The target is a tetratricopeptide repeat protein from Pseudomonadota: MDLLDFEAQGLYFEQQEVAGVKELLAQASESYADGAAELPLLQAYFKAPESLNVLVALNRFYYYQHRLDEALEATMKALAVIRPMLDFPDDWRLLSLTHIETTPSGLLTQVRLYLFTLKAIGFLYMRLNQLELSQEIFEKLVALDEKNRIGAQALLDLVLHCQAEIEQDVAKRGMA

The starting binder is a nanobody (VHH): EVQLVESGGGLVQAGGSLRLSCVASGIGASVDYSAWYRQPPGNERDWVATILGERIMYADSVKGRFTVSRDNAKNTLYLQMNSLEPEDTATYYCWDIDNDIWGQGTLVTVSS

Structure prediction before any mutation:
């Protein structure tokens, strides 16, 4: 599973890798299932902490291992790497349609990378049962993505359904 | 890459039953975090049911009539649809939430 599968979303980016990183990533990919991939992945990260390829591999490894907090950390780092490519605020809560609409057309791929990465963060919050944070992110994405091209509406609906069911469960337990 | 294939759709009389299947294939395929949606003719896609690990949720319109289950050994998600009504007519899609991948859908037609 790969929450940051940019290639499957038609999102392409070019990033030259620090020497040795490709080899470490290849080494890690052969051992994801048994957990032996962590050492070469961390070695790659120490060599290139801002490499999106490295951060994506860390996210994938941690998610496959059901280490959702670590996957979230890697994904937040990926967002922090993408943000400076754009004139976006440090806090995604301050992101507005104006920021999107004033982005030069040559940077629209970077906008989609950012929004797709933020969606992955919202999804990880949902999996970590931090539903309020997840809802806040998906509401932001729905507001910014008028044609639902990133696909956050279904995830927002899902989080709202989770919250409604939790409220029903609490109400049932509160009845005597 | 994960792929989803729905099956089991068809024509059924009102009051009847149908079981849909969604088979997930590919490396890392799983149905532990999956959903069913449906798209009635000429309308937007509507939520039907979701599995999130141990949590199972249903839309109010299908509660008590539809049941979601899974067979992890076969990477298959099921939707058992009972007491079908003409308004259940739709193309039914499964959604792999983890991978954000949708199947191509299977058509269910409920006649009066």
């Amino acid at each position: 599973m790969d929450l940051l599968d940019f290639e499957a979303q038609g999102l392409y980016f070019e990033q030259q890798e620090v020497a040795g990183v490709k080899e470490l990533l290849a080494q890690a990919s052969e051992s994801y299932a048994d957990g032996a991939a962590e050492l070469p992945l961390l070695q790659a990260y120490f060599k290139a902490p801002e490499s999106l390829n490295v951060l994506v591999a860390l996210n994938r490894f941690y998610y496959y291992q059901h280490r959702l907090d670590e996957a979230l950390e890697a994904t937040m780092k990926a967002l922090a790497v993408i943000r400076p490519m754009l004139d976006f605020p440090d806090d995604w809560r301050l992101l507005s349609l104006t920021h999107i609409e004033t982005t030069p057309s040559g940077l629209l791929t970077q906008v989609r990378l950012y929004l797709f990465t933020l969606k992955a963060i919202g999804f990880l919050y949902m999996r970590l049962n931090q539903l309020e944070l997840s809802q806040e992110i998906f509401e932001k994405l729905v507001a910014l993505d008028e044609k639902n091209r990133i696909g956050a509406q279904a995830l927002l609906d899902l989080v709202l359904h989770c919250q409604a069911e939790i409220e029903q469960d609490v109400a049932k337990r509160g009845m005597a | 890459e994960v792929q989803l294939v729905e099956s089991g759709g068809g024509l059924v009389q009102a009051g009847g039953s149908l079981r849909l299947s969604c088979v997930a294939s590919g490396i890392g395929a799983s149905v532990d975090y999956s959903a069913w949606y449906r798209q009635p003719p000429g309308n937007e896609r509507d939520w039907v049911a979701t599995i999130l690990g141990e949590r199972i949720m249903y839309a109010d319109s299908v509660k008590g009539r539809f049941t979601v289950s899974r067979d992890n050994a076969k990477n298959t998600l099921y939707l058992q649809m009972n007491s079908l009504e003409p308004e259940d007519t739709a193309t039914y899609y499964c959604w792999d939430i983890d991978n954000d991948i949708w199947g191509q859908g299977t058509l269910v037609t409920v006649s009066s």

The site is mostly helical, and residues are numbered sequentially along each chain. The binder's CDR2 lies against target Leu158, His161, Cys162, Glu165 and Ile166, while CDR3 reaches from target Ala154 and Leu155 to Phe123, Tyr63 and Met1. Target Arg127 forms a hydrogen bond with binder Tyr33 in CDR1 and a salt bridge with binder Asp98 in CDR3.

All structures and effects on binding described here are computed, not measured in a laboratory. Each mutant is made from, and compared with, the baseline, meaning the best design so far.

In the model, does I56K in CDR2 tighten or loosen the complex?

Prediction: Neither; it holds about as well, and the baseline stays. Binder Ile56 has no consistent contact with the target, and lysine only grazes target Glu165. The opposite charges form no salt bridge, which may explain the lack of benefit.

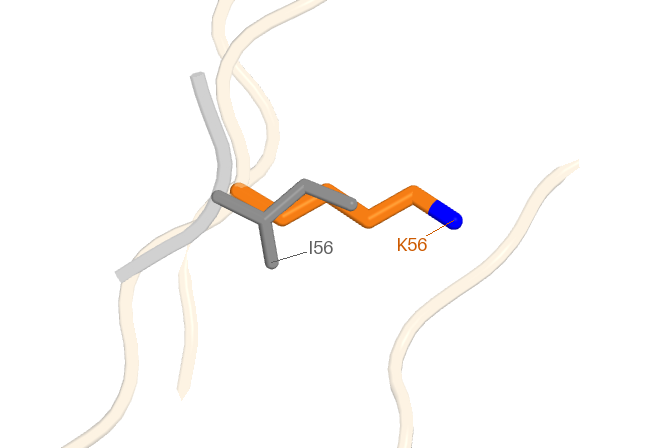
Close-up of I56K, with the old side chain gray and the new one orange; target residues, blue in other close-ups, are too distant to be drawn. Here and below, any dashes link polar atoms that lie close in one sampled model; the text goes by what most predictions agree on, which may be fewer bonds.

Would R55Y in CDR2 be expected to mature affinity?

Prediction: No, it erodes affinity severely and is dropped. Binder Arg55 rests against target Ile166, but with tyrosine there the binder cannot be placed reliably. Arginine's flexible reach or charge may matter, although that contact alone does not explain so large a loss.

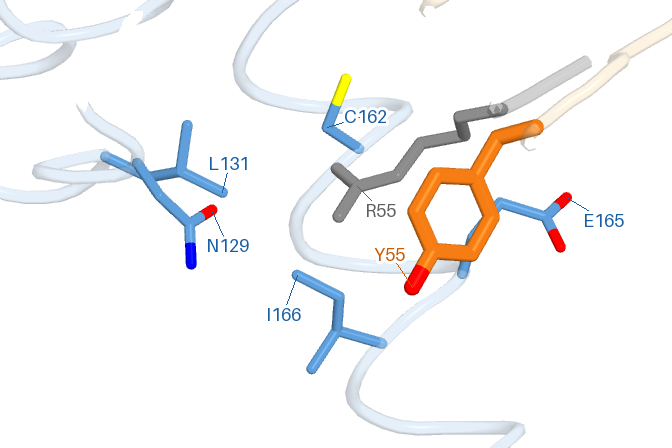
R55Y with target Asn129, Leu131, Cys162, Glu165 and Ile166.

Is the CDR1 mutant Y33K a stronger predicted binder than the baseline?

Prediction: No, it is far weaker and is discarded. Binder Tyr33 lies against target Arg127 and hydrogen-bonds to it, whereas the lysine mutant has no dependable bound arrangement. Repulsion between neighboring positive charges is a likely cause.

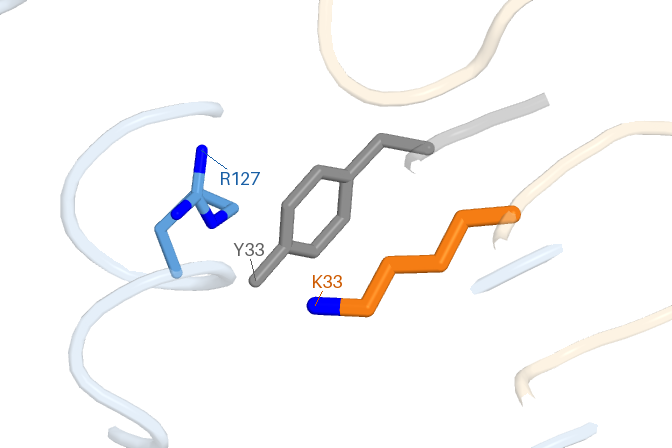
Y33K with target Arg127.

Compare the CDR2 mutant M57F with the baseline: which is modelled to bind more tightly?

Prediction: The mutant, which becomes the baseline. Binder Met57 touches target His161, Cys162 and Glu165, while phenylalanine covers Cys162, Glu165 and Ile166. A rigid, flat ring plausibly fits this helical surface better than a flexible chain.

The effects spread. Binder Arg55 gains a hydrogen bond to target Asn129, and binder Thr50 meets target Cys162. Meanwhile, binder Leu52, Ile97 and Asn99 lose their packing against target Leu158, Phe123 and Met1, respectively.

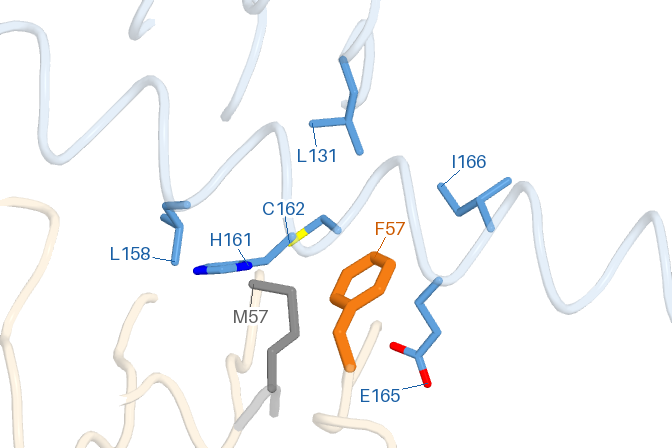
M57F with target Leu131, Leu158, His161, Cys162, Glu165 and Ile166.

Do S34A in CDR1 and F57M in CDR2 together tighten or loosen the modelled complex?

Prediction: They loosen it, and neither is kept. Binder position 34 makes no lasting target contact as serine or alanine. Restoring methionine at 57 gives up target Ile166, the binder shifts, and its Arg55 loses the hydrogen bond to target Asn129. Since this undoes the preceding gain, removing the ring is the likelier cause, though S34A may contribute.

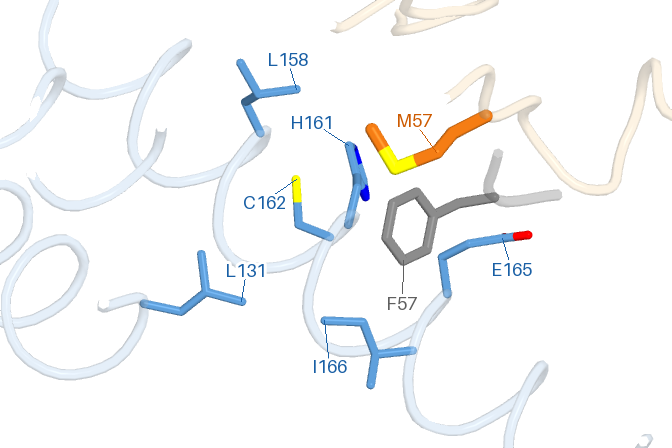
F57M with target Leu131, Leu158, His161, Cys162, Glu165 and Ile166.

Would the model count D98Y in CDR3 as an affinity-maturing edit?

Prediction: No, affinity falls sharply, and the baseline stands. Binder Asp98 hydrogen-bonds to target Tyr63 and pairs with the charge of target Arg127. With tyrosine, no trustworthy complex emerges. One reading is that this arginine needs an acidic partner, which the edit takes away.

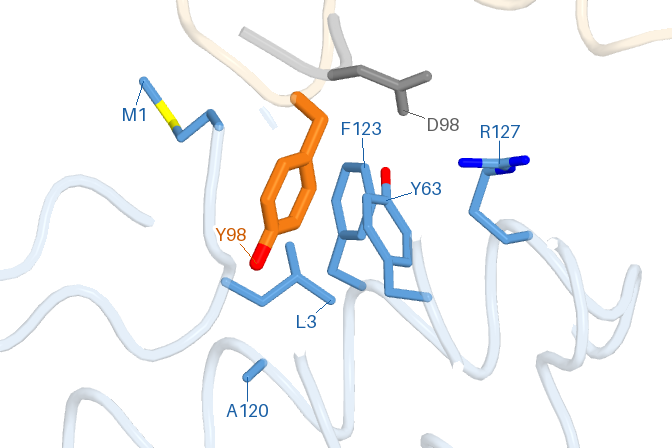
D98Y, overlaid on the baseline's pose, with target Met1, Tyr63, Phe123 and Arg127.

Is the CDR2 mutant Y58L computed to bind more strongly than the baseline?

Prediction: No, it is roughly equivalent and is not adopted. Binder Tyr58 makes a backbone hydrogen bond to target Glu165. Leucine only brushes that glutamate, and binder Asp60 now brings a like charge near it. Both changes look unfavorable, so the contacts do not readily explain the even result.

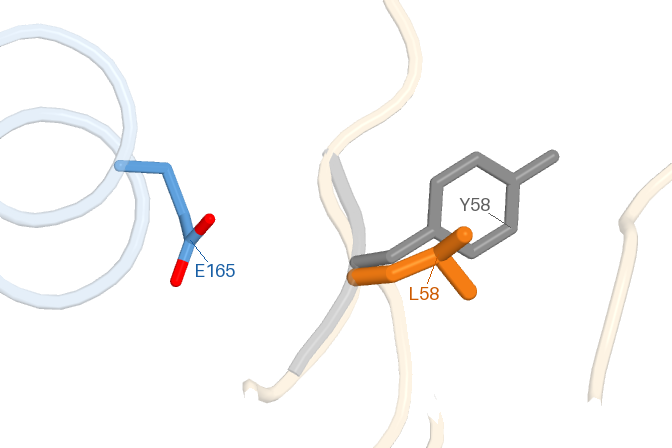
Y58L with target Glu165.

Which binds more tightly in the model, the baseline or a mutant with A35V in CDR1 and F57W in CDR2?

Prediction: The baseline does, and it is retained. Binder Val35 presses on target Leu158, which alanine hardly reaches, while binder Trp95 loses contact with that leucine. Binder Trp57 keeps target Cys162 and Glu165 but misses Ile166, and the backbone hydrogen bond from binder Tyr58 disappears. Added bulk may displace useful neighbors, but either edit could be responsible.

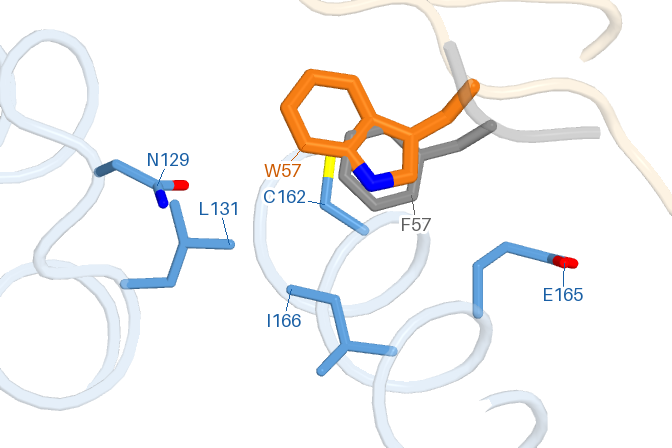
F57W with target Asn129, Leu131, Cys162, Glu165 and Ile166.

In the model, do Y58K in CDR2 and N99M in CDR3 tighten or loosen the complex?

Prediction: They loosen it, so both are left behind. Binder Lys58 preserves the backbone hydrogen bond to target Glu165. Binder Asn99 hydrogen-bonds to the backbone of target Met1, where methionine offers only packing. Losing that bond could matter, but the contacts do not settle which edit carries the cost.

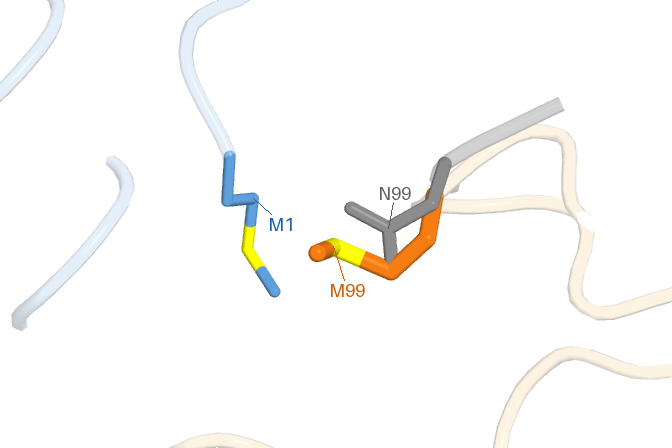
N99M with target Met1.

Would F57R in CDR2 combined with D98M in CDR3 mature predicted affinity?

Prediction: No, the pair erodes it greatly and is rejected. The model finds no convincing way to seat this mutant. It lacks both the ring that covers target Cys162, Glu165 and Ile166 and the acid that engages target Tyr63 and Arg127, and the two losses cannot be weighed separately.

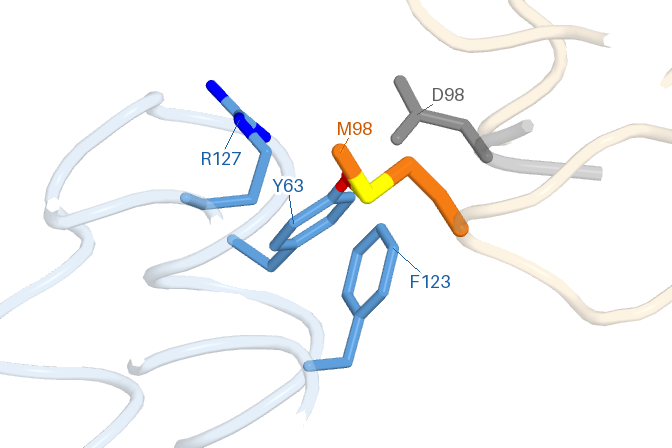
D98M with target Tyr63, Phe123 and Arg127.

Is the CDR1 mutant A35L expected to be a stronger binder than the baseline?

Prediction: No, it is much weaker, and alanine stays. Binder Ala35 just reaches target Leu158, and with leucine the binder's placement becomes uncertain. A light contact need not signal an empty pocket: there is probably too little room here, which also fits the loss when A35V accompanies F57W.

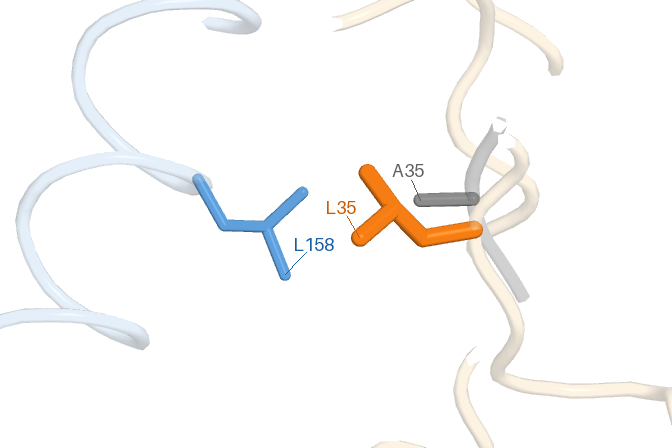
A35L with target Leu158.

Compare the CDR3 mutant N99D with the baseline: which has the tighter computed binding?

Prediction: Neither; they look equivalent, and the baseline is unchanged. Binder Asn99 hydrogen-bonds to the backbone of target Met1, while aspartate merely skims that residue. The bond therefore seems dispensable, making it a doubtful explanation for the result with Y58K and N99M.

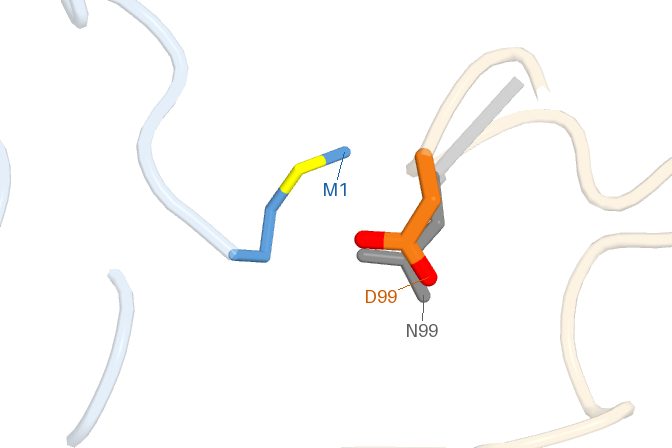
N99D with target Met1.

Does pairing I56M in CDR2 with N99D in CDR3 tighten or loosen the modelled complex?

Prediction: Neither, and the pair is not carried forward. Binder position 56 scarcely meets target Glu165 as isoleucine or methionine. At binder position 99, aspartate rests against target Met1 in place of the hydrogen bond. Both positions appear peripheral.

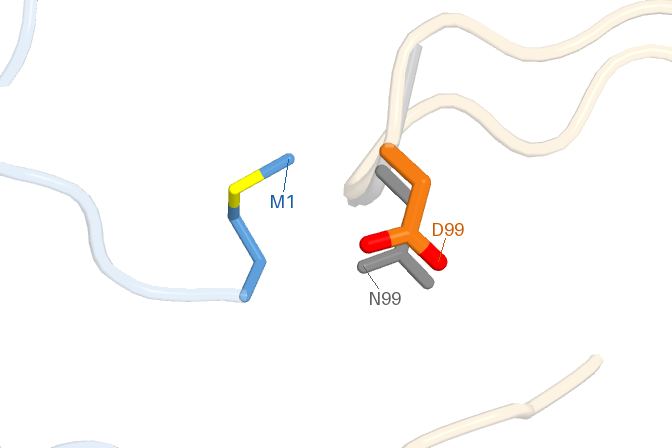
N99D in the double mutant, with target Met1.

Would Y33D in CDR1 be predicted to mature affinity?

Prediction: Yes, it matures affinity and gives the new baseline. Binder Tyr33 engages only target Arg127. Aspartate forms a salt bridge with that arginine, hydrogen-bonds to target Tyr63 and touches target Phe123. Charge complementarity would explain the whole series here, with aspartate ahead of tyrosine and lysine far behind.

Binder Leu52 also settles against target Met126 and Arg127, and binder Ile97 regains target Phe123, though binder Thr50 leaves target Cys162. Binder Asp98 gives up its salt bridge, so the job of pairing with target Arg127 passes from CDR3 to CDR1.

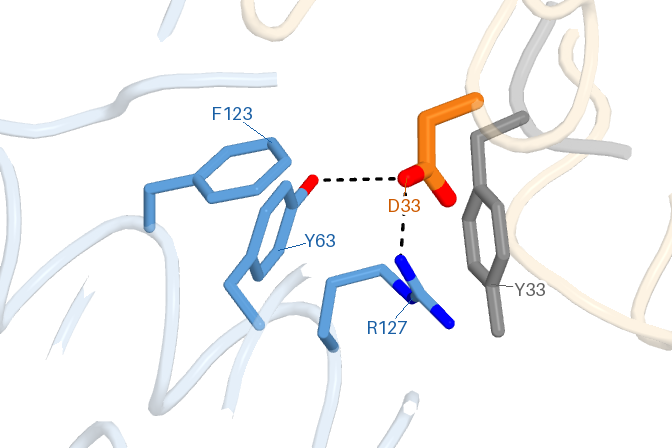
Y33D with target Tyr63, Phe123 and Arg127.

Is the CDR3 mutant N99V a stronger binder than the baseline in the model?

Prediction: No, it is about equal, and asparagine remains. Binder Asn99 leans on target Met1, whereas valine has no persistent partner. Binder Asp98 trades its contacts with target Tyr63 and Phe123 for a hydrogen bond to the backbone of target Met1, which may offset the losses.

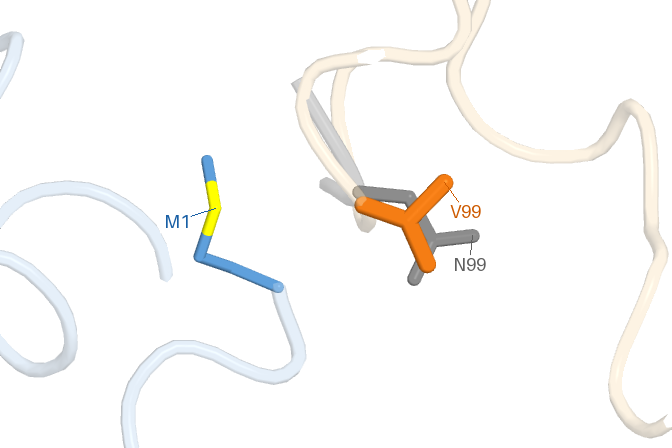
N99V with target Met1.

Compare the baseline with a mutant carrying I97V and D98W, both in CDR3: which is expected to bind more tightly?

Prediction: The mutant, which takes over as the baseline. Binder Val97 keeps isoleucine's contacts with target Phe123 and Leu158. Binder Asp98 touches target Met1 and Phe123 and hydrogen-bonds to Tyr63; tryptophan spreads across all of these plus target Asp2 and Asn59, and its backbone hydrogen-bonds to that of Asp2. Binder Gly28 adds a backbone hydrogen bond to target Tyr64.

The broader contact points to tryptophan, but neither edit is tested alone. The contrast with D98Y suggests that order matters: once binder Asp33 pairs with target Arg127, position 98 may be free to exchange its charge for a large ring.

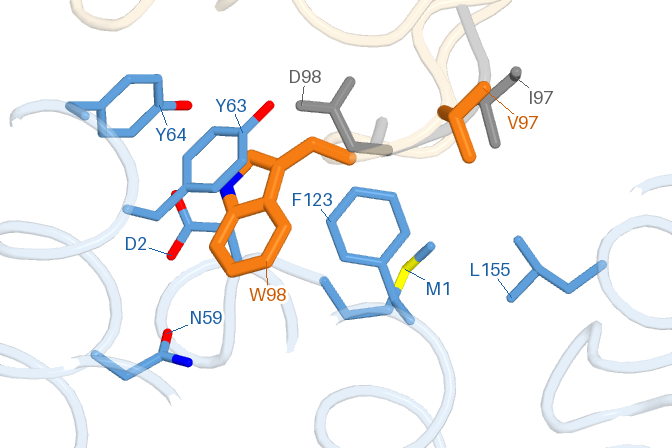
I97V and D98W with target Met1, Asp2, Asn59, Tyr63, Tyr64, Phe123 and Leu155.

Do D33Y in CDR1 and W98D in CDR3 tighten or loosen the computed complex?

Prediction: They loosen it greatly, and the baseline holds. Binder Tyr33 still hydrogen-bonds to target Arg127 but lacks the salt bridge and the contacts with target Tyr63 and Phe123. Binder Asp98 reaches only target Met1 and Phe123, without recovering its former salt bridge. The binder shifts, its Leu52 meets target Leu158, and its Gly28 loses the bond to target Tyr64. Losing charge pairing and broad aromatic contact together probably accounts for the drop.

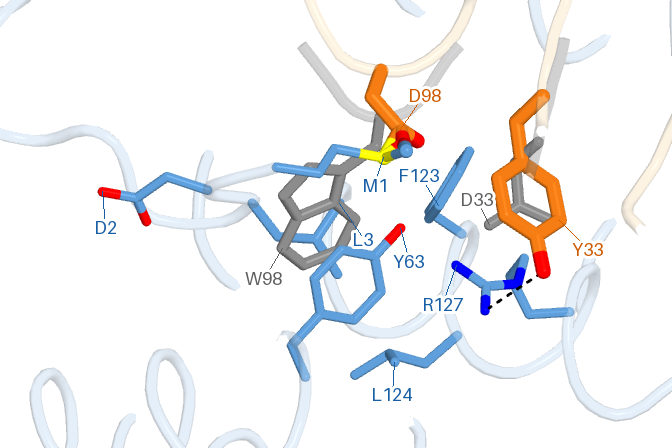
D33Y and W98D with target Met1, Asp2, Tyr63, Phe123 and Arg127.

The best design overall carries Y33D, M57F, I97V and D98W. Its interface is modelled with confidence, and it is predicted to bind far better than the starting nanobody.

Its sequence is: EVQLVESGGGLVQAGGSLRLSCVASGIGASVDDSAWYRQPPGNERDWVATILGERIFYADSVKGRFTVSRDNAKNTLYLQMNSLEPEDTATYYCWDVWNDIWGQGTLVTVSS

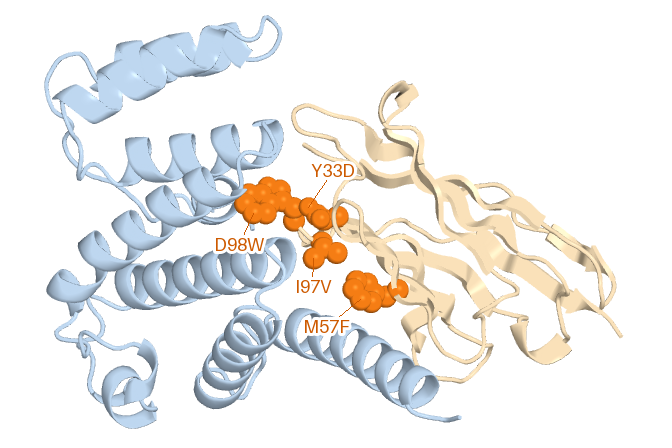
The whole final complex, with the target pale blue, the binder pale orange and the side chains that differ from the start as orange spheres.

Against this target, the predictions favor an acid at binder position 33 to pair with target Arg127 and hydrogen-bond to Tyr63, and phenylalanine at binder 57 to cover target Cys162, Glu165 and Ile166. With that acid in place, they favor binder Val97 and Trp98 together: a compact hydrophobic side chain on target Phe123 and Leu158, beside a broad ring spanning the target's N-terminus, Asn59, Tyr63 and Phe123.

They also favor keeping binder Ala35 small and retaining binder Arg55, which hydrogen-bonds to target Asn129 and the backbone of Met126. Binder Trp47 on target His161, binder Trp95 on target Ala154 and Leu155, and a salt bridge from binder Lys63 to target Glu165 support the modelled interface, though no edit tests them.

The predictions argue against a positive charge at binder position 33, bulk at 35, tyrosine at 55, and removing the acid at 98 before target Arg127 has another acidic partner. None of the mutants edited at binder positions 56, 58 or 99 offers a predicted gain.